Scientist: The target is a toxin from Alphaproteobacteria, possibly just one domain of it: MPASNLTAYRLTPAAQCDLEDIWLYTAQTWSMAQADRYTDIIEDTFDRLLFMPEMARERPEFDPPVRIHPSSRHLIIYRVEQDQLIILRVLGAGQDWQTILRAADQ

The starting minibinder is: SREERIERLERIAQKLIGAVLEAKRERRKLLREGGDSEEARRRAREIGEREAAAVRELLKELQ

This is the structural model for those sequences.
């Protein structure tokens, strides 16, 4: 059974801002109800990753390596550190996420 | 100026959206950890009321 014993996840400030932007865009484009539903789906995916964080492989082309898992039209960028799941970013699948992540490498 | 007012409204909206998302995450965590306990459900309702208040404030600011 590969289910993890991780007890919590957290979002970096950048990831929190990503979700806020997604909520606002969705609410402006469709409705507040749609924004709630869409961000709830993303949060459900966080819970699944907490349960099985190795669902996505580590990507060594980034330093430090990250894992990338899709949720609807977005990609969840995350890492496991010190028994904690850390959500680094939530980026649009059509965005230039590779360049964005490379800038975060410093 | 009109530009300053728009920027202030955007900051307010972002803070309220943040409050909504944080409340939702807190409620998810509480129910995940507490399950069906009466205390967990009571606290989840309190968190939900904070969320609803933030949504109402957002609607007022956006008119």
């Amino acid at each position: 059974m590969p289910a993890s014993n991780l007890t919590a996840y957290r979002l970096t400030p950048a990831a929190q801002c990503d979700l806020e932007d997604i909520w606002l865009y969705t609410a402006q484009t469709w409705s507040m109800a749609q924004a709630d539903r869409y961000t709830d789906i993303i949060e459900d995916t966080f819970d699944r990753l907490l349960f099985m964080p190795e669902m996505a492989r580590e990507r060594p082309e980034f330093d430090p390596p990250v894992r990338i898992h899709p949720s609807s039209r977005h990609l969840i960028i995350y890492r496991v550190e010190q028994d904690q799941l850390i959500i680094l970013r939530v980026l649009g699948a059509g965005q230039d996420w590779q360049t964005i992540l490379r800038a975060a490498d410093q | 100026s009109r530009e300053e007012r728009i920027e202030r409204l955007e900051r307010i909206a972002q803070k309220l959206i943040g409050a909504v998302l944080e409340a939702k995450r807190e409620r998810r965590k509480l129910l995940r950890e507490g399950g069906d306990s009466e205390e967990a459900r009571r606290r989840a309702r309190e968190i939900g009321e904070r969320e609803a208040a933030a949504v109402r404030e957002l609607l007022k600011e956006l008119q």

Colleague: All the structures and binding effects here come from prediction, not measurement.

Scientist: In the first round, does Gln14Asp + Gly18Leu + Val20Ala + Lys24Ile make the binder bind better?

Colleague: No, predicted binding is far worse, with no reliable pose. In the starting design, the binder's Gln14 hydrogen-bonds to target Glu20, and its Lys24 forms a salt bridge with target Asp40. Aspartate could repel the former and isoleucine cannot pair with the latter, though neither is tested alone.

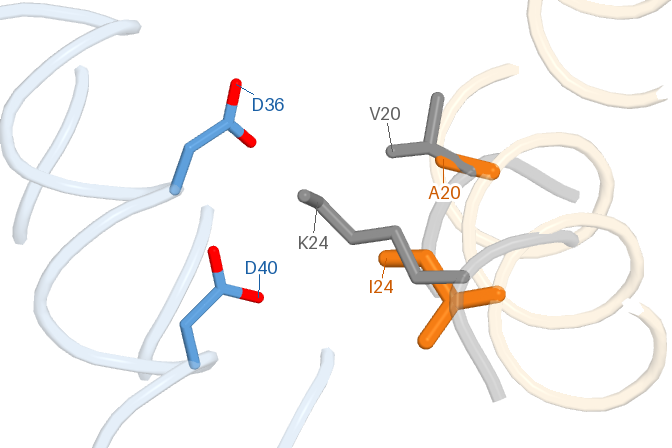
Lys24Ile and Val20Ala are overlaid on the starting pose near target Asp36 and Asp40, with old side chains gray, new ones orange and target residues blue. Throughout, dashed lines are the polar contacts of just the one model drawn; the text counts only contacts that most of the models share.

Scientist: Is Leu21Val + Arg28Ser expected to keep, gain or lose binding?

Colleague: It is likely to lose a great deal. The binder's Leu21 packs against target Leu19, Glu20, Trp23 and Thr39, while its Arg28 pairs with target Asp44 and Asp47. The variant cannot be placed confidently, perhaps because valine has less reach and serine has no charge.

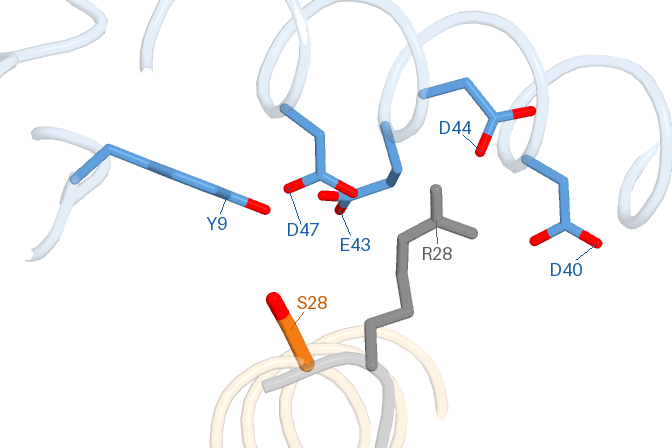
Arg28Ser is overlaid on the starting pose beside target Tyr9, Asp40, Glu43, Asp44 and Asp47.

Scientist: Does Ile17Val + Leu21Tyr + Lys24Glu + Arg25Tyr give better affinity?

Colleague: No, predicted affinity is much poorer, and no convincing complex emerges. The binder's Ile17 lies against target Glu20, Trp23 and Leu24. Its Arg25 rests on target Tyr9 and Leu11, hydrogen-bonds to Gln16 and pairs with Glu43. Removing that charge while putting glutamate near target Asp40 probably suits this acidic surface badly.

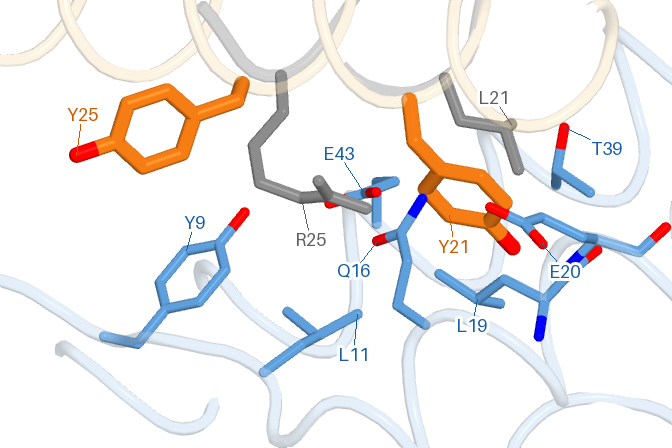
Leu21Tyr and Arg25Tyr are overlaid on the starting pose among target Tyr9, Leu11, Gln16, Leu19, Glu20, Thr39 and Glu43.

Scientist: Is Leu21His + Leu58Val predicted to bind more strongly?

Colleague: No, it is predicted to bind far more weakly, without a dependable pose. Both binder leucines touch target Trp23, Leu21 from the first helix and Leu58 from the second. A polar histidine and a shorter valine may cover that ring less well.

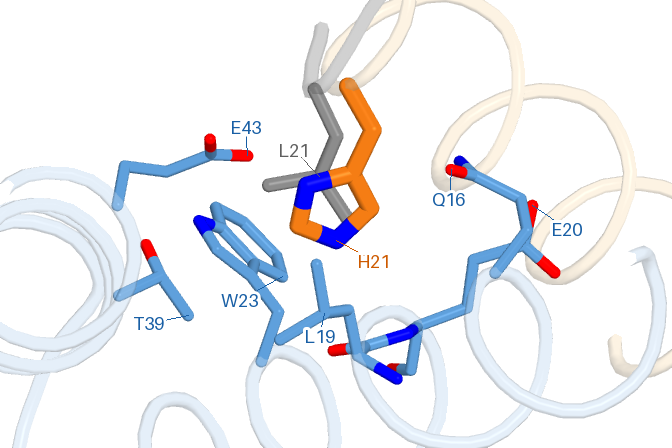
Leu21His is overlaid on the starting pose near target Leu19, Glu20, Trp23 and Thr39.

Scientist: Does Ile17Leu + Arg32Lys improve binding?

Colleague: No, computed binding drops sharply and the pose becomes uncertain. The binder's Ile17 packs by target Trp23, and its Arg32 forms a salt bridge with target Asp47. Both substitutions preserve the general chemistry, so the contacts offer no clear explanation.

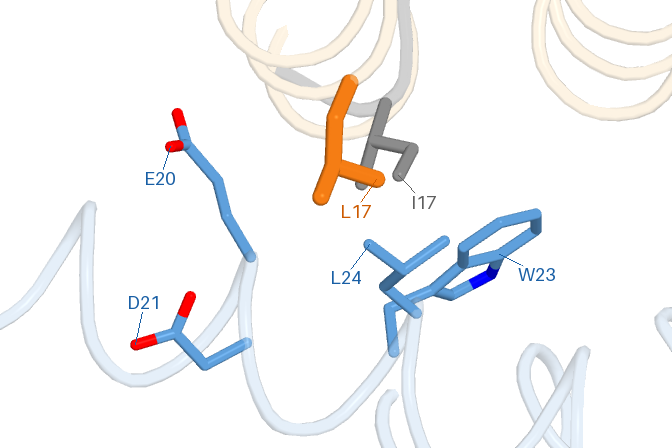
Ile17Leu is shown with target Glu20, Asp21, Trp23 and Leu24.

Scientist: Should Gly18Asn + Val20Thr + Leu21Tyr + Lys24Val keep, gain or lose binding?

Colleague: It is expected to lose heavily, with no trustworthy placement. The binder's Gly18 and Val20 only graze the target. The likelier causes are tyrosine fitting poorly where Leu21 sits and valine giving up the salt bridge to target Asp40.

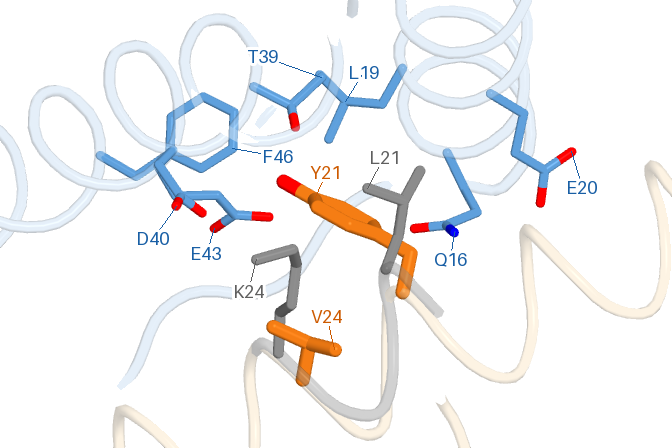
Leu21Tyr and Lys24Val are overlaid on the starting pose near target Leu19, Glu20, Thr39, Asp40 and Glu43.

Scientist: Does Arg25Leu + Arg32Glu raise affinity?

Colleague: No, modelled affinity is far poorer, and the binder finds no settled position. Leucine cannot reproduce Arg25's polar bonds to target Gln16 and Glu43, and glutamate would face target Asp47 with a like charge. Either could be responsible.

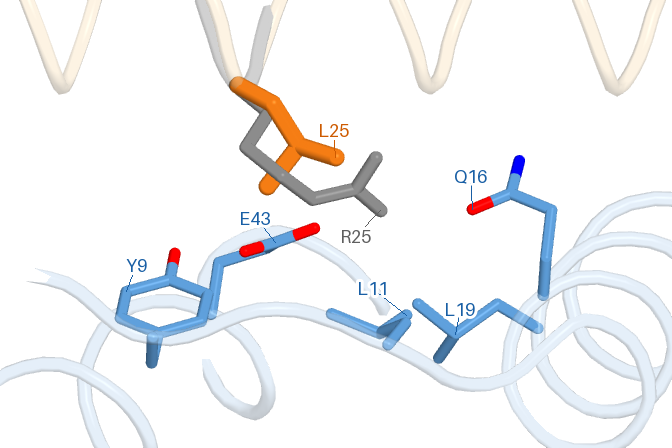
Arg25Leu is overlaid on the starting pose with target Tyr9, Leu11, Gln16, Leu19 and Glu43.

Scientist: Is Gly18Ser + Lys24His predicted to bind more tightly?

Colleague: No, the prediction is plainly weaker, and the pose is again unreliable. The binder's Lys24 lies against target Asp36 and pairs with Asp40. Histidine is shorter and mostly neutral, so it is probably a poor substitute, though the serine may contribute. The starting design remains the current lead.

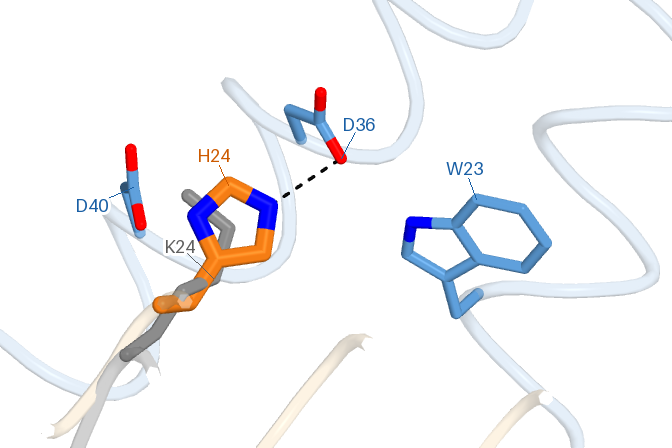
Lys24His is shown with target Trp23, Asp36 and Asp40.

Scientist: Does Glu22Arg + Leu59Phe make it bind better?

Colleague: Yes, predicted binding goes up. The binder's Glu22 only brushes target Gln16, whereas arginine packs against it and forms a salt bridge with target Glu20. Phe59 has less contact with target Met32 than leucine does. Elsewhere, the binder's Arg28 gains a hydrogen bond to the backbone of target Asp40, and its Glu51 no longer sits close to the like charge of target Asp36. The charge reversal is a plausible cause, but is not isolated. This becomes the current lead.

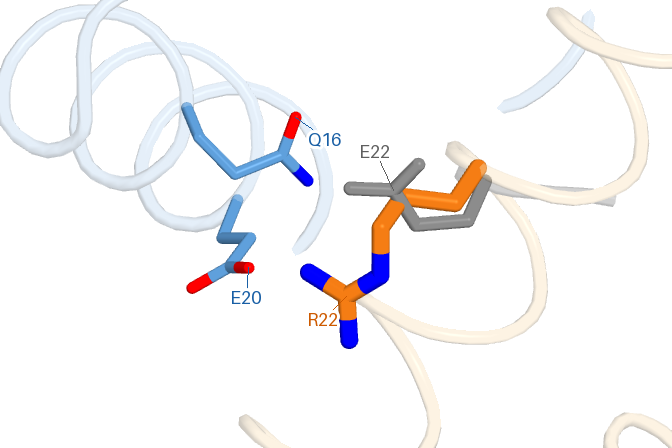
Glu22Arg is shown with target Gln16 and Glu20.

Scientist: Is Ala13Leu + Ile17Gly + Gly18Lys + Lys24Arg expected to keep, gain or lose binding against that lead?

Colleague: It is likely to gain. The binder's Ala13 has no lasting contact, but leucine reaches target Trp23, Leu24, Ala27 and Met32, perhaps making up for the packing that Gly17 gives up. The new Lys18 lies against target Glu20.

The binder's Lys24 pairs with target Asp36 and Asp40. Arginine, with its broader set of hydrogen-bond donors, pairs with Asp40 and Glu43 and bonds to Thr39 and the Asp36 backbone. The binder's Arg28 adds salt bridges to target Asp40 and Glu43, while its Arg25 loses Glu43 and Tyr9. No single substitution can take the credit, and all carry forward.

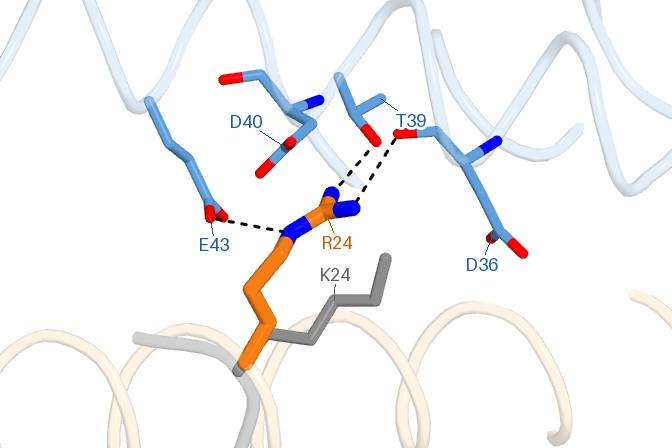
Lys24Arg is shown with target Asp36, Thr39, Asp40 and Glu43.

Scientist: Does Glu10Val + Phe59Leu give better affinity than the current lead?

Colleague: Yes, predicted affinity is better, though the contacts do not show why. Binder position 10 only skims target Leu24 and Gln28 with either residue, and the restored Leu59 has no persistent target contact. Both substitutions are kept.

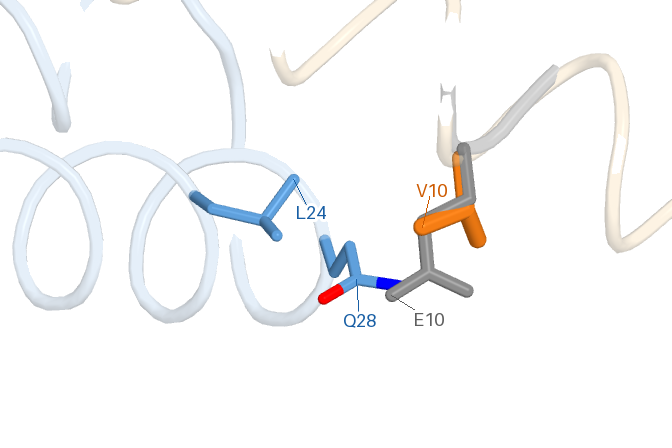
Glu10Val is shown with target Leu24 and Gln28.

Scientist: Is Arg25Lys + Arg32Glu predicted to bind more strongly?

Colleague: No, far more weakly in the prediction, with no credible pose. In the current lead, Arg32 packs against target Tyr9 and Leu50 and pairs with Asp47, which glutamate would likely repel. Lysine may also fail to match Arg25's contacts with target Leu11 and Gln16.

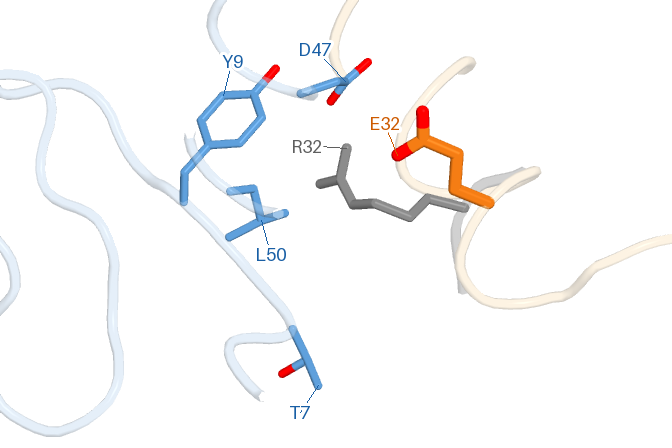
Arg32Glu is overlaid on the lead's pose near target Thr7, Tyr9, Asp47 and Leu50.

Scientist: Does Gln14Lys + Leu30Ala help binding?

Colleague: No, predicted binding stays about the same. The binder's Gln14 now rests on target Leu24, and lysine does likewise, presumably through its hydrocarbon stem. Binder position 30 makes no regular contact either way. The current lead stays.

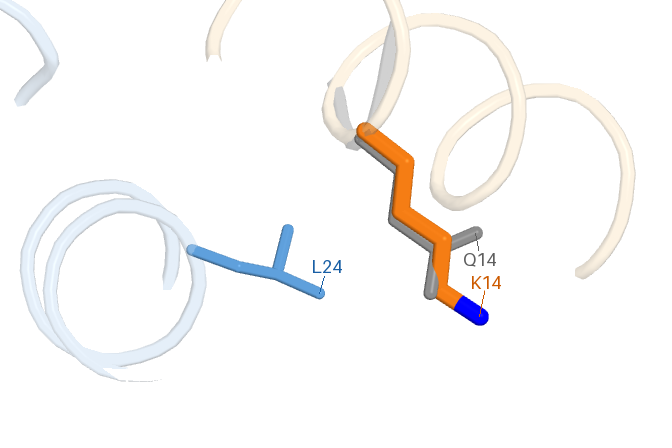
Gln14Lys is shown with target Leu24.

Scientist: Would Arg56Glu + Glu57Ala keep, gain or lose binding?

Colleague: It is likely to keep it. Both positions are on the binder's second helix and do not engage the target before or after, which may be why a charge reversal is tolerated here. Neither substitution is adopted.

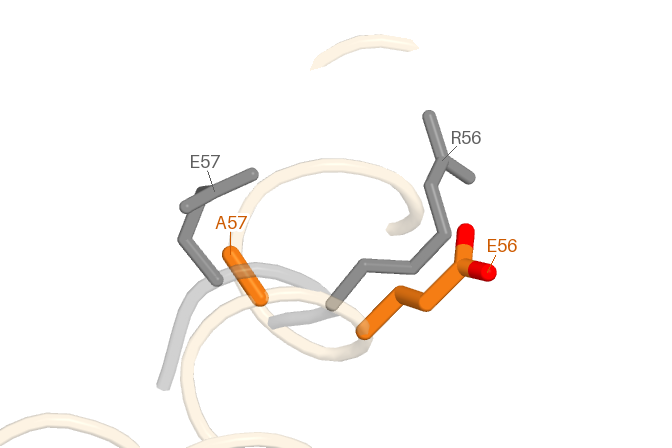
Arg56Glu and Glu57Ala are shown, with no target residue near enough to draw.

Scientist: Does Leu13Glu + Gln14Lys + Arg22Leu + Arg25Lys improve on the current lead's affinity?

Colleague: No, computed affinity is much poorer, and the binder cannot be placed reliably. Glutamate would put a charge where Leu13 covers target Trp23, Leu24 and Met32. Lys14 is tolerated in the earlier pair, and the binder's Arg22 no longer holds a steady contact, so suspicion falls mainly on Leu13Glu and Arg25Lys.

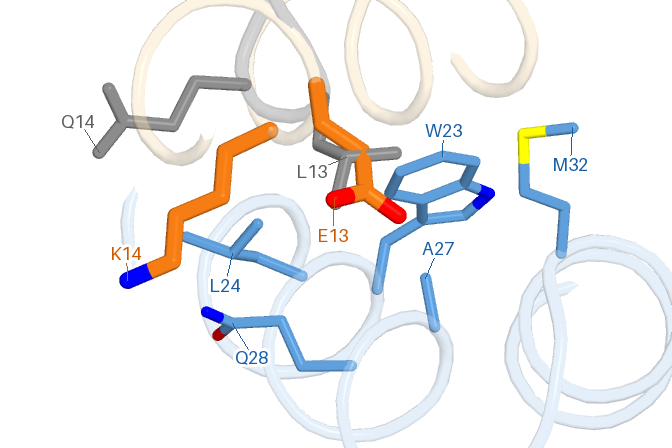
Leu13Glu and Gln14Lys are overlaid on the lead's pose near target Trp23, Leu24, Ala27, Gln28 and Met32.

Scientist: Is Arg22Gln + Arg28Glu predicted to bind more tightly?

Colleague: No, it is predicted to be far weaker, with no well-defined complex. The binder's Arg28 forms salt bridges with target Asp40, Glu43, Asp44 and Asp47. A negative charge amid that cluster is a likelier cause than the change at the disengaged Arg22.

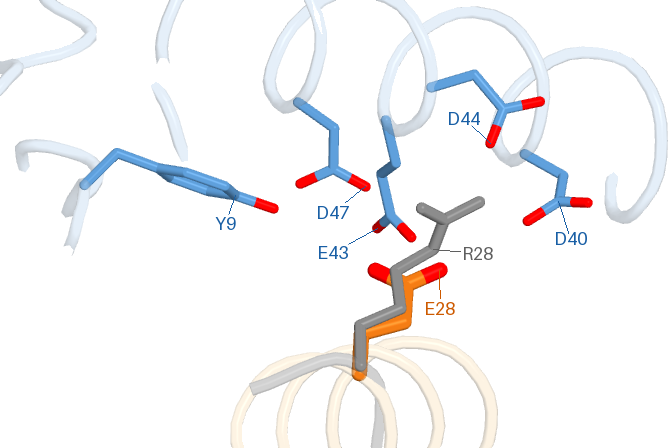
Arg28Glu is overlaid on the lead's pose among target Tyr9, Asp40, Glu43, Asp44 and Asp47.

Scientist: Does Ile12Val + Ala19Val + Arg22Lys + Gly35Asn make the binder bind better?

Colleague: Yes, predicted binding goes up. None of these binder positions, three in the first helix and one in a loop, touches the target consistently before or after. The binder's Lys18 does gain a salt bridge with target Glu20, so the effect may be indirect. These substitutions carry forward.

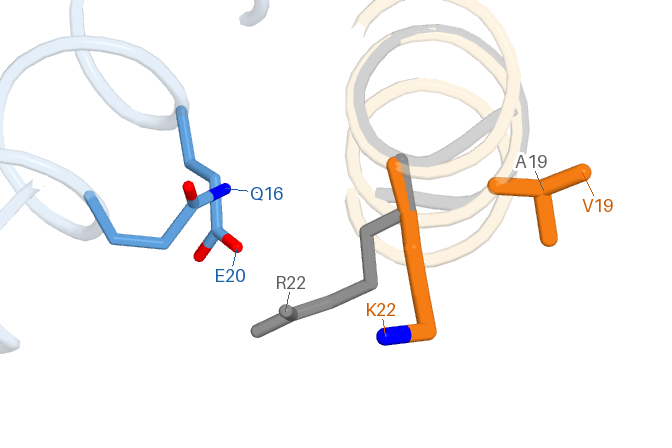
Arg22Lys and Ala19Val are shown with target Gln16 and Glu20.

Scientist: Which design is best overall?

Colleague: That one, which has a confidently modelled interface and is predicted to bind far better than the start. It carries Glu10Val + Ile12Val + Ala13Leu + Ile17Gly + Gly18Lys + Ala19Val + Glu22Lys + Lys24Arg + Gly35Asn.

Its sequence is: SREERIERLVRVLQKLGKVVLKARRERRKLLREGNDSEEARRRAREIGEREAAAVRELLKELQ

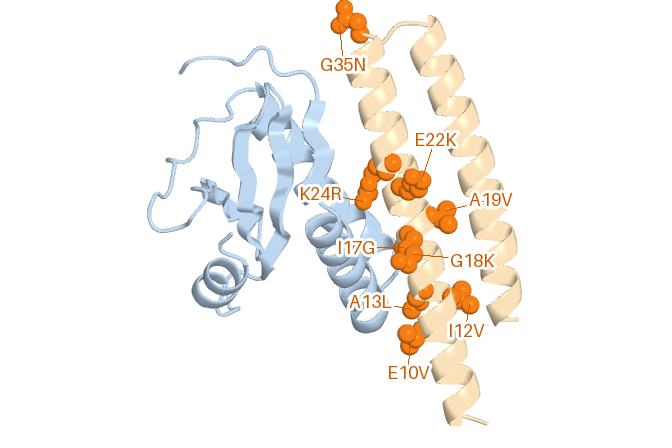
The whole final complex is shown with the target pale blue, the binder pale orange and side chains that differ from the start as orange spheres.

Scientist: What does this target want from a binder?

Colleague: The predictions favor a helix with a nonpolar stretch followed by a basic one. Leucines at binder positions 13, 16 and 21 cover target Trp23, with Leu13 also reaching Leu24 and Met32, and Leu21 reaching Leu19 and Thr39. Binder position 14 can rest on target Leu24 as glutamine or lysine, and lysine at 18 complements target Glu20.

Further along, the predictions favor arginines. Those at binder positions 24 and 28 engage the target's acidic patch from Asp40 to Asp47. The one at 25 meets target Leu11 and Gln16, and the one at 32 meets target Thr7, Tyr9, Asp47 and Leu50.

They disfavor acidic or uncharged replacements at those arginine positions, a charge at 13, and smaller, polar or aromatic residues at 21. Even variants with lysine at 25 or 32 fare poorly. Every substitution comes with others, however, so these preferences are inferred from combinations.